# Antibody Fv design against an Elusimicrobiota peptidase-domain protein

A histidine on a target loop sat at the heart of this site, touched by both antibody chains. The target was a peptidase S24/S26A/S26B/S26C domain-containing protein from unclassified Elusimicrobiota, possibly represented by a single domain. All structures and outcomes here were computed from models of the interface, not measured.

Target sequence: MFVASEDYNDVGLKLDDRLIKRPAATFFLRAAGSEPDADIKDGDLLIVDRAEPPAPGKVIVAVVHGEMLTRRLPPGWREDDGLEVWGVVTFVIRAP

Starting Fv: VH: EVQLQESGTELVKPGASVKISCKASGYTFTDHGMHWVKQRPEQGLEWIGYILPFNGETKYNEKFKVKATLTADQSSSTAYMQLNSLTSEDSAVYFCKRGHISENGFEYWGQGTTLTVSS VL: DIELTQSPSSLSASLGGKVTITCKASQDISGFLGWYQHKPGKGPRLLIHYADTLQPGIPSRFRGSGSGRDYSFSISNLEGGDIATYYCLQYLNGGTFGGGTKLEIK

The two are predicted to dock like this:
Amino acid sequence: MFVASEDYNDVGLKLDDRLIKRPAATFFLRAAGSEPDADIKDGDLLIVDRAEPPAPGKVIVAVVHGEMLTRRLPPGWREDDGLEVWGVVTFVIRAP
Amino acid sequence: EVQLQESGTELVKPGASVKISCKASGYTFTDHGMHWVKQRPEQGLEWIGYILPFNGETKYNEKFKVKATLTADQSSSTAYMQLNSLTSEDSAVYFCKRGHISENGFEYWGQGTTLTVSS
Amino acid sequence: DIELTQSPSSLSASLGGKVTITCKASQDISGFLGWYQHKPGKGPRLLIHYADTLQPGIPSRFRGSGSGRDYSFSISNLEGGDIATYYCLQYLNGGTFGGGTKLEIK
Repeated sequence: MFVASEDYNDVGLKLDDRLIKRPAATFFLRAAGSEPDADIKDGDLLIVDRAEPPAPGKVIVAVVHGEMLTRRLPPGWREDDGLEVWGVVTFVIRAP
Repeated sequence: EVQLQESGTELVKPGASVKISCKASGYTFTDHGMHWVKQRPEQGLEWIGYILPFNGETKYNEKFKVKATLTADQSSSTAYMQLNSLTSEDSAVYFCKRGHISENGFEYWGQGTTLTVSS
Repeated sequence: DIELTQSPSSLSASLGGKVTITCKASQDISGFLGWYQHKPGKGPRLLIHYADTLQPGIPSRFRGSGSGRDYSFSISNLEGGDIATYYCLQYLNGGTFGGGTKLEIK
């Protein structure tokens, strides 16, 4: 659940200050297709941080056969399993 | 429909460089990686590498890391492979391909570029 | 780099018969393996991806199986049009083709 502070009601609220931890490592990708296990729907805007360490339970962008795919990392995932992690999805922006 | 059109047959001298093109149409070029594959009749198929056109990021087979340079031009929807310091071992057919392992499963190949390196 | 050992390097079989080709990876590749058909004068054609999933339009007489490091590919009811060289490809990380199997039909 997202909990808004009173700062969201101020003139000059900048979402990039709240959503982007490392601008030089952050990319915006548009989801093409859905990934239900990661709660990603077609057309979602993904905020991806390539410096965020992957970990079990996080949603990541992987490169498989030159294709960028989203996946939720399972509880037993370890970095040495060979899967090429491109970055961690830190936020999903969706218009209802 | 998806099409990959490669540059034509090349005849080059040893020591030269060549730049092979692969023009994509029928899809959003930046949505998919572009692979390059070398084919020689008796040595079979060798994967060279891929490029992600949206940002130019590449991954190479270690064997080709010095030999090949992959680039992409988003404005023309064209991927390129430059091969340097050509020798007779570089004589081959080179394919571009768009790998696709997502929901629709289709994979698309260029027609191949025949490179002949002759003294 | 992940290595693939493909066996055998060549096969000869009769029309209507069945052949089996194997591919062994140097590490667990978790089913990230494809099988390709390559005929002279044509580009390679993907037949099977994710070890066992047929590409659209590929007849069910082509079959893939396996897991971990060990994978198999078979063609049943062989036809003259199956004369080709067949390759496995791993794509868990980067890419690696197997050495190929030339199929002849007598």

H: and L: mark the binder's heavy and light chains, each numbered sequentially; unprefixed residues belong to the target. Each round was compared with the parent sequence, the best design up to then.

Initially, H:His35 and H:Lys97 hydrogen-bonded to the histidine, His65, while H:Ile101 and L:Tyr91 covered it and Val64. CDR-H2 reached Arg50, Met68, Glu84 and Trp86, and CDR-L3 met the loop at Gly82 and Leu83.

## Round 1: H:p.Gly33Ala/H:p.His100Arg/H:p.Ile101Leu/L:p.Gly31Asn

Predicted affinity decreased. H:Gly33 had formed a backbone hydrogen bond with Gly66, and H:Ile101 had rested against Val64, His65, Glu67 and Leu69; the other positions had made little or no contact. The variant could not be placed reliably, leaving the cause unresolved.

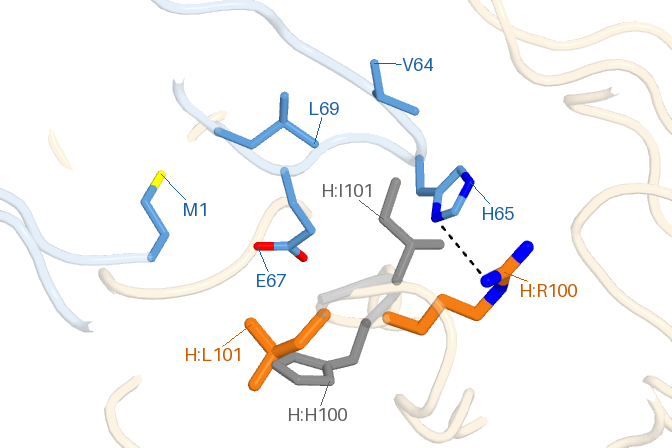
H:p.Ile101Leu/H:p.His100Arg near Val64, His65, Glu67 and Leu69, with old side chains gray, new ones orange and target residues blue. Here and below, any dashes link polar atoms that lie close in one sampled model; only those that persist from model to model count as bonds in the text.

## Round 2: H:p.Tyr50Ser/H:p.Leu52Ile/H:p.Gly99Glu/L:p.Leu92Ser

These mutations sharply decreased predicted affinity, and no dependable pose emerged. H:Tyr50 had covered Val63 and Gly66 and hydrogen-bonded to Glu84, while L:Leu92 had touched Gly82 and Leu83. Small, polar serines plausibly sacrificed that packing, although neither was tested alone.

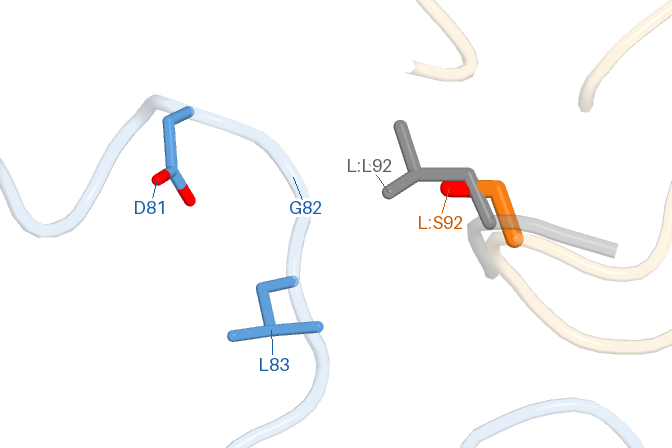
L:p.Leu92Ser beside Asp81, Gly82 and Leu83.

## Round 3: H:p.Lys97Arg/L:p.Tyr91Leu

Predicted affinity fell steeply. Both original residues had engaged His65, the lysine by hydrogen bonding and the tyrosine by packing. A bulkier charged group or the missing ring may have spoiled that fit, but the new pose was uncertain.

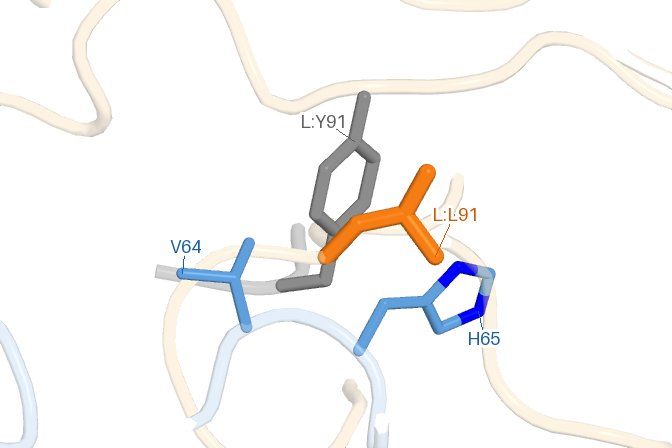
L:p.Tyr91Leu beside Val64 and His65.

## Round 4: H:p.Glu57Thr/H:p.Glu107Ser

A large decrease in predicted affinity followed, without a reliable pose. H:Glu57 had formed a salt bridge with Arg50 and a hydrogen bond with Trp86, whereas H:Glu107 had only grazed His65. Short, neutral threonine could not preserve the bridge, a plausible explanation.

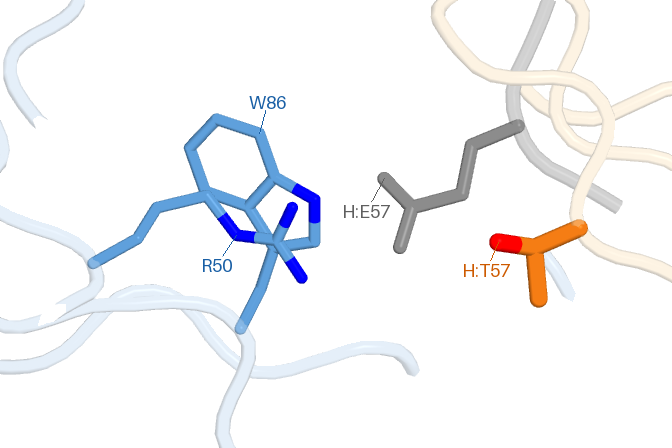
H:p.Glu57Thr with Arg50 and Trp86.

## Round 5: H:p.Ile101Glu/L:p.Tyr91Val

This pair decreased predicted affinity. L:Val91 still touched Val64 and His65 and added a backbone hydrogen bond to the latter, but H:Glu101 lost the isoleucine's contacts. A carboxylate probably suited neither nonpolar Val64 and Leu69 nor acidic Glu67.

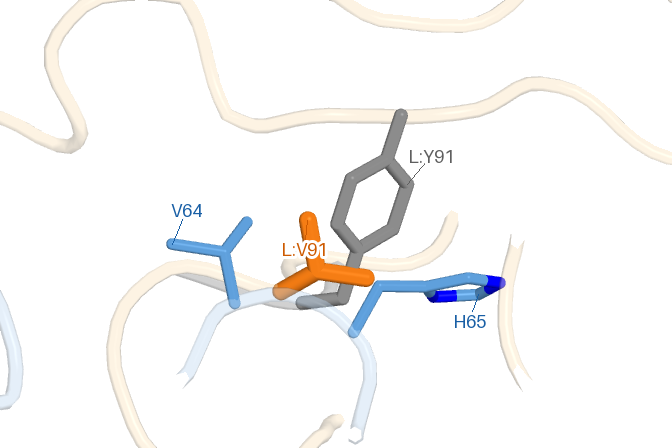
L:p.Tyr91Val near Val64 and His65.

## Round 6: H:p.Lys59Gly/L:p.Phe32His

Predicted affinity decreased greatly. H:Lys59 had lain against Glu84, and L:Phe32 in CDR-L1 against Val64. Removing one side chain and making the other more polar may have disrupted both patches; the variant's placement was too doubtful to tell.

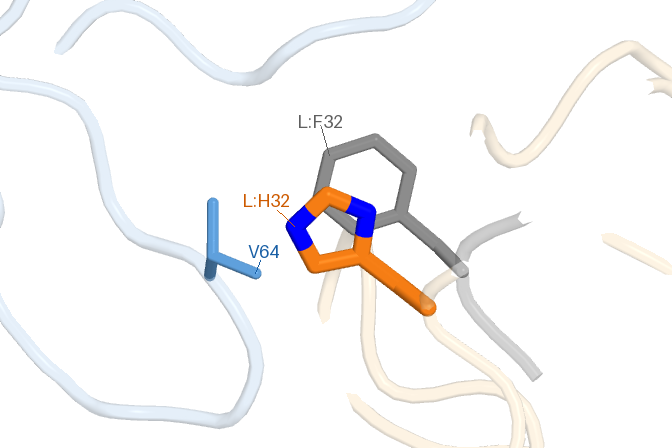
L:p.Phe32His beside Val64.

## Round 7: H:p.His100Phe/L:p.Ser30Gln

Predicted affinity increased, and this variant became the parent sequence. In CDR-H3, H:Phe100 settled against His65, which the histidine had only brushed. In CDR-L1, the longer L:Gln30 hydrogen-bonded to Asp81, where serine had made no steady contact. Either could have contributed.

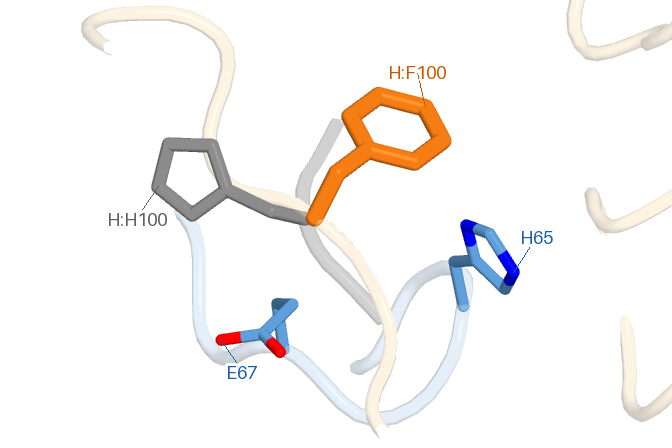
H:p.His100Phe with His65 and Glu67.

## Round 8: H:p.Gly33Ala/L:p.Leu92Ile

Here predicted affinity decreased. H:Ala33 in CDR-H1 exchanged the backbone hydrogen bond with Gly66 for packing. L:Ile92 retained Gly82 and Leu83, but L:Gln27 lost its bond to the Asp81 backbone and L:Asn93 its packing against Gly82. Those losses may have outweighed the added methyl contact.

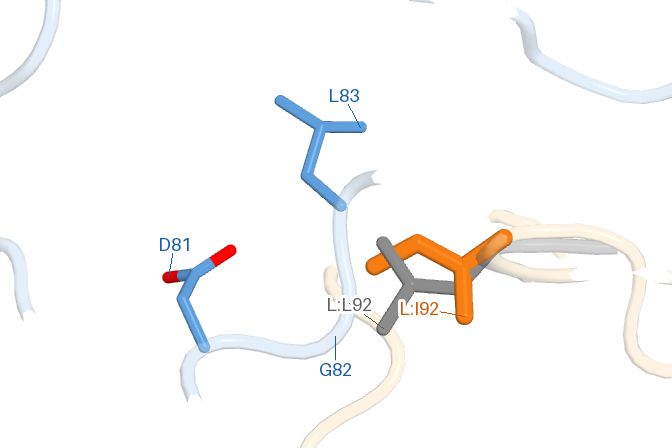
L:p.Leu92Ile near Asp81, Gly82 and Leu83.

## Round 9: H:p.Leu52Phe/H:p.Lys97Ser

Predicted affinity dropped sharply, and the pose changed. H:Leu52 had touched Gly66, whereas H:Phe52 met Ser34, Pro36 and Lys41. H:Ser97 lacked the lysine's bond to His65. Extra bulk, the lost anchor or both may have displaced the Fv.

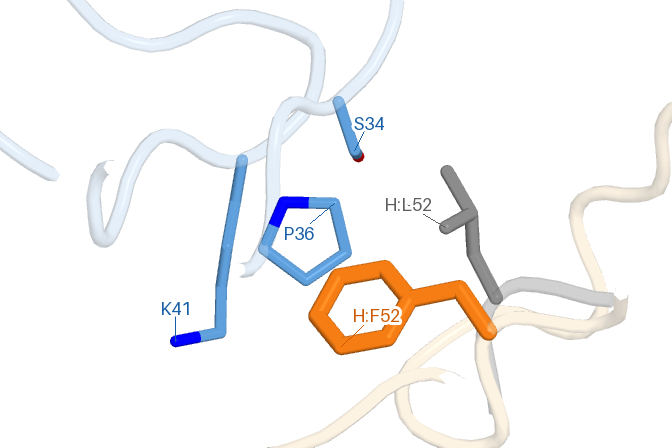
H:p.Leu52Phe with Ser34, Pro36 and Lys41.

## Round 10: H:p.Pro53Thr/H:p.Asn55Phe

These CDR-H2 mutations increased predicted affinity and were carried forward. H:Asn55 had skimmed Arg50 and Trp86; H:Phe55 lay against Phe27, Met68 and Trp86, taking over the latter two from H:Phe54. Its ring probably suited this hydrophobic patch. H:Thr53, like the proline, made no steady contact, though it could have altered the loop's shape.

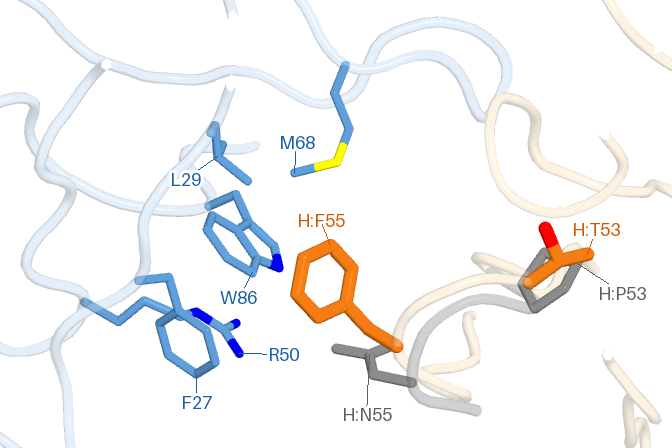
H:p.Pro53Thr/H:p.Asn55Phe near Phe27, Leu29, Arg50, Met68 and Trp86.

## Round 11: H:p.Tyr50Ser/L:p.Leu92Phe

The result was a large decrease in predicted affinity, with no trustworthy pose. As in round 2, serine removed the ring covering Val63 and Gly66, suggesting that it mattered. L:Phe92 might also have crowded Gly82 and Leu83.

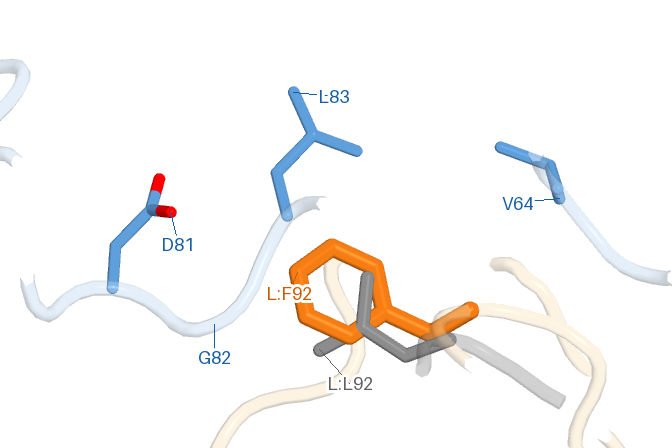
L:p.Leu92Phe beside Val64, Asp81, Gly82 and Leu83.

## Round 12: H:p.Phe55Ala/L:p.Asn93Leu

Predicted affinity decreased steeply. H:Ala55 lost the hydrophobic patch, and L:Leu93 gave up the asparagine's hydrogen bond to the Gly82 backbone. H:Phe54 returned to Met68 and Trp86, and L:Gln30 bonded to the Asp81 backbone, but these gains apparently could not compensate.

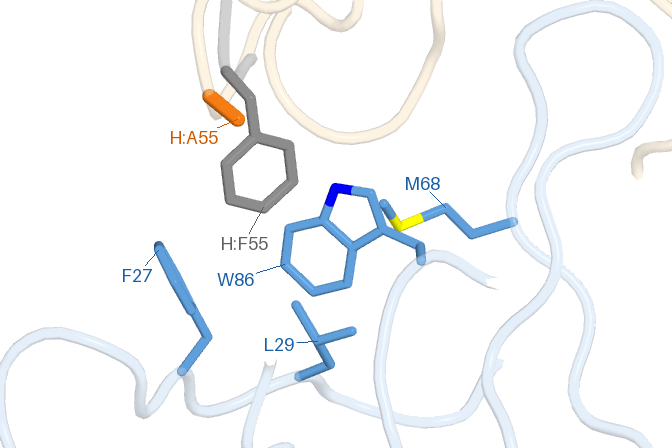
H:p.Phe55Ala with Phe27, Leu29, Met68 and Trp86.

## Round 13: H:p.Gly33Ala/H:p.Ile101Leu/L:p.Leu92Ile/L:p.Gly94Ile

Predicted affinity increased, and all four mutations entered the parent sequence. H:Ala33 again traded its Gly66 bond for packing, H:Leu101 replaced packing against Glu67 with a backbone hydrogen bond, and L:Ile92 kept only Gly82. L:Ile94 merely brushed His65, but H:Trp47 and H:Tyr50 now closed against that histidine. Glu84 gained a salt bridge to H:Lys59 while losing its bond to H:Tyr50, and H:His32 left Glu67.

Three of these mutations had appeared in unsuccessful rounds, so L:Ile94, the combination or the altered background may have enabled the repacking.

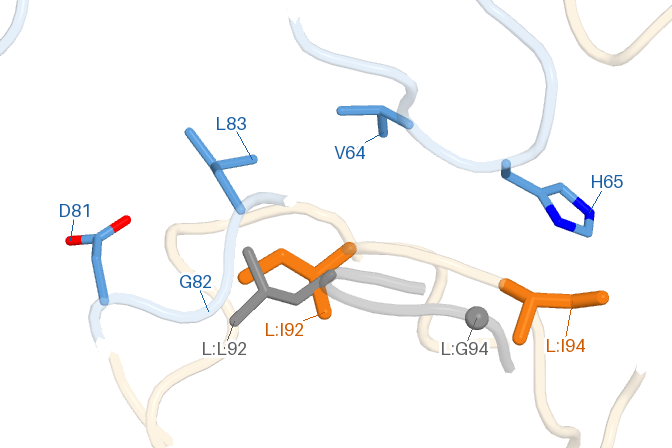
L:p.Leu92Ile/L:p.Gly94Ile near Val64, His65, Gly82 and Leu83.

## Round 14: H:p.His32Tyr/L:p.Gly31Lys

Predicted affinity was essentially unchanged, so the parent sequence stayed. Neither CDR1 position touched the target consistently before or after, which probably explained the tolerance.

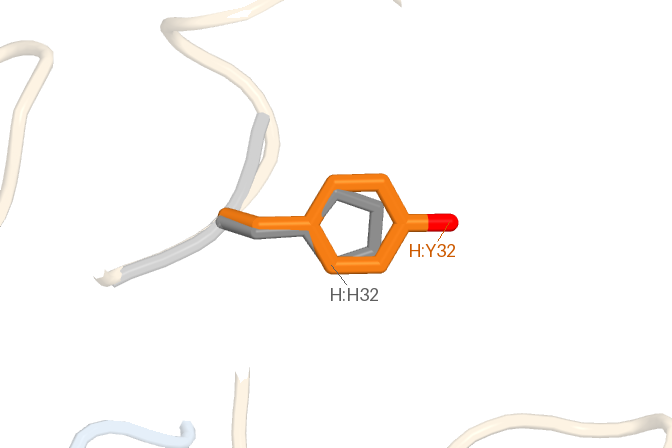
H:p.His32Tyr, with no target residue close enough to draw.

## Round 15: H:p.Glu103Lys/L:p.Thr53Asn

This pair left predicted affinity about level and was not kept. Both positions, in CDR-H3 and CDR-L2, remained without steady contacts despite the heavy-chain charge reversal. Elsewhere, L:Ile92 gained packing with Leu83 and L:Asn93 with Glu84, to no evident benefit.

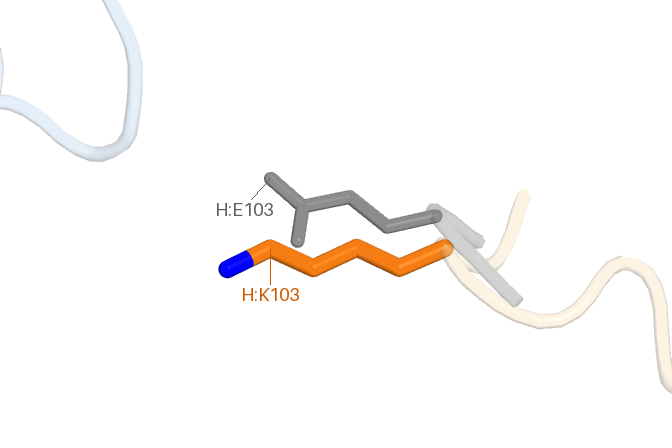
H:p.Glu103Lys, with no target residue within drawing range.

## Round 16: H:p.Phe100Pro/L:p.Ile92Leu

Predicted affinity held steady, and the parent sequence remained. H:Pro100 still touched Glu67 but lost the backbone bond to it and the His65 contact. H:Leu101 reached His65 and L:Leu92 reached Leu83, while L:Phe32 and L:Tyr91 shed some packing. Gains and losses seemingly balanced.

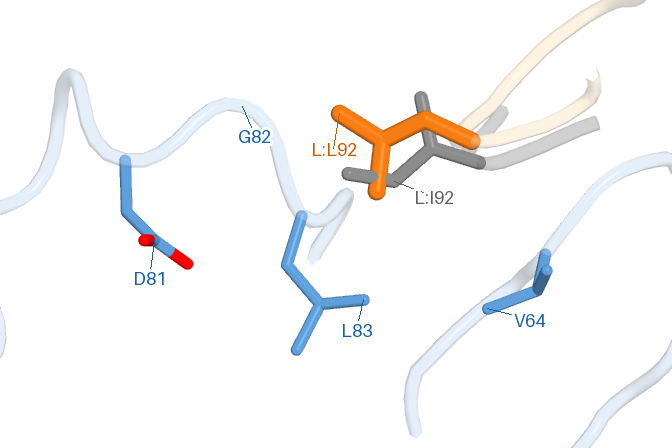
L:p.Ile92Leu with Val64, Asp81, Gly82 and Leu83.

## Round 17: H:p.Tyr50Phe/L:p.Tyr50Ser

Little changed in predicted affinity, and neither mutation was retained. H:Phe50 preserved the contacts with Val63, His65 and Gly66, suggesting that the ring mattered more than the hydroxyl. L:Ser50 gave up only a glancing contact with Arg71.

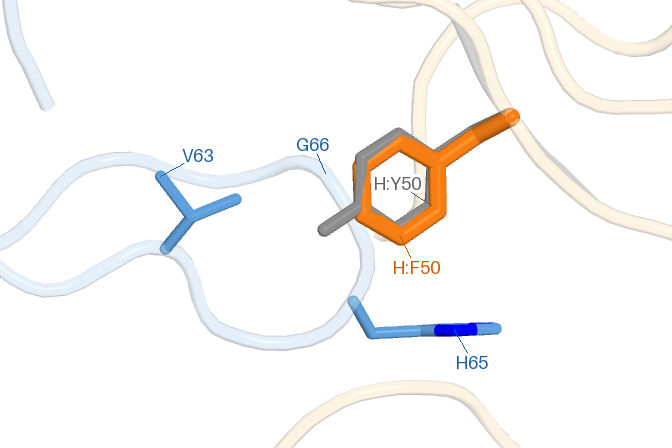
H:p.Tyr50Phe beside Val63, His65 and Gly66.

## The resulting design

The best design came from round 13 and included the mutations from rounds 7 and 10. Its predicted affinity was far above the starting Fv's, although the modelled interface was only moderately confident.

Final Fv: VH: EVQLQESGTELVKPGASVKISCKASGYTFTDHAMHWVKQRPEQGLEWIGYILTFFGETKYNEKFKVKATLTADQSSSTAYMQLNSLTSEDSAVYFCKRGFLSENGFEYWGQGTTLTVSS VL: DIELTQSPSSLSASLGGKVTITCKASQDIQGFLGWYQHKPGKGPRLLIHYADTLQPGIPSRFRGSGSGRDYSFSISNLEGGDIATYYCLQYINIGTFGGGTKLEIK

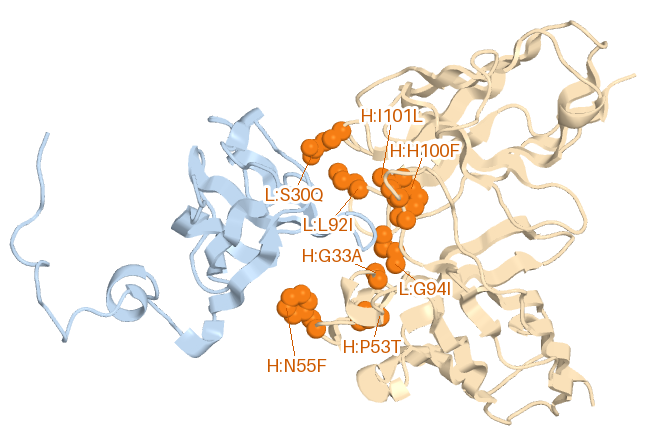
The whole final complex, with the target pale blue, the binder pale orange and side chains that differ from the start as orange spheres.

## What the predictions favored

The predictions favored enclosing His65 with rings from H:His35, H:Trp47, H:Tyr50, H:Phe100 and L:Tyr91, supported by hydrogen bonds from H:His35 and the CDR-L3 backbone. Tyrosine or phenylalanine served at H:50, while the aromatic ring at H:100 was replaceable in one combination.

Around that core, they favored a large hydrophobic side chain at H:55 for Phe27, Met68 and Trp86, an acid at H:57 for Arg50, and a base at H:59 for Glu84. On the light chain, the preferred arrangement put phenylalanine at L:32 against Val64, Leu69 and Leu83, leucine or isoleucine at L:92, and hydrogen-bonding amides at L:30 and L:93 along the Asp81–Glu84 loop.

They disfavored combinations that shrank H:50 or H:55 to a small side chain, removed the charge at H:57 or H:59, replaced H:Lys97 or L:Tyr91, or put an acid at H:101. Because every round changed several residues, each positional preference remained an inference.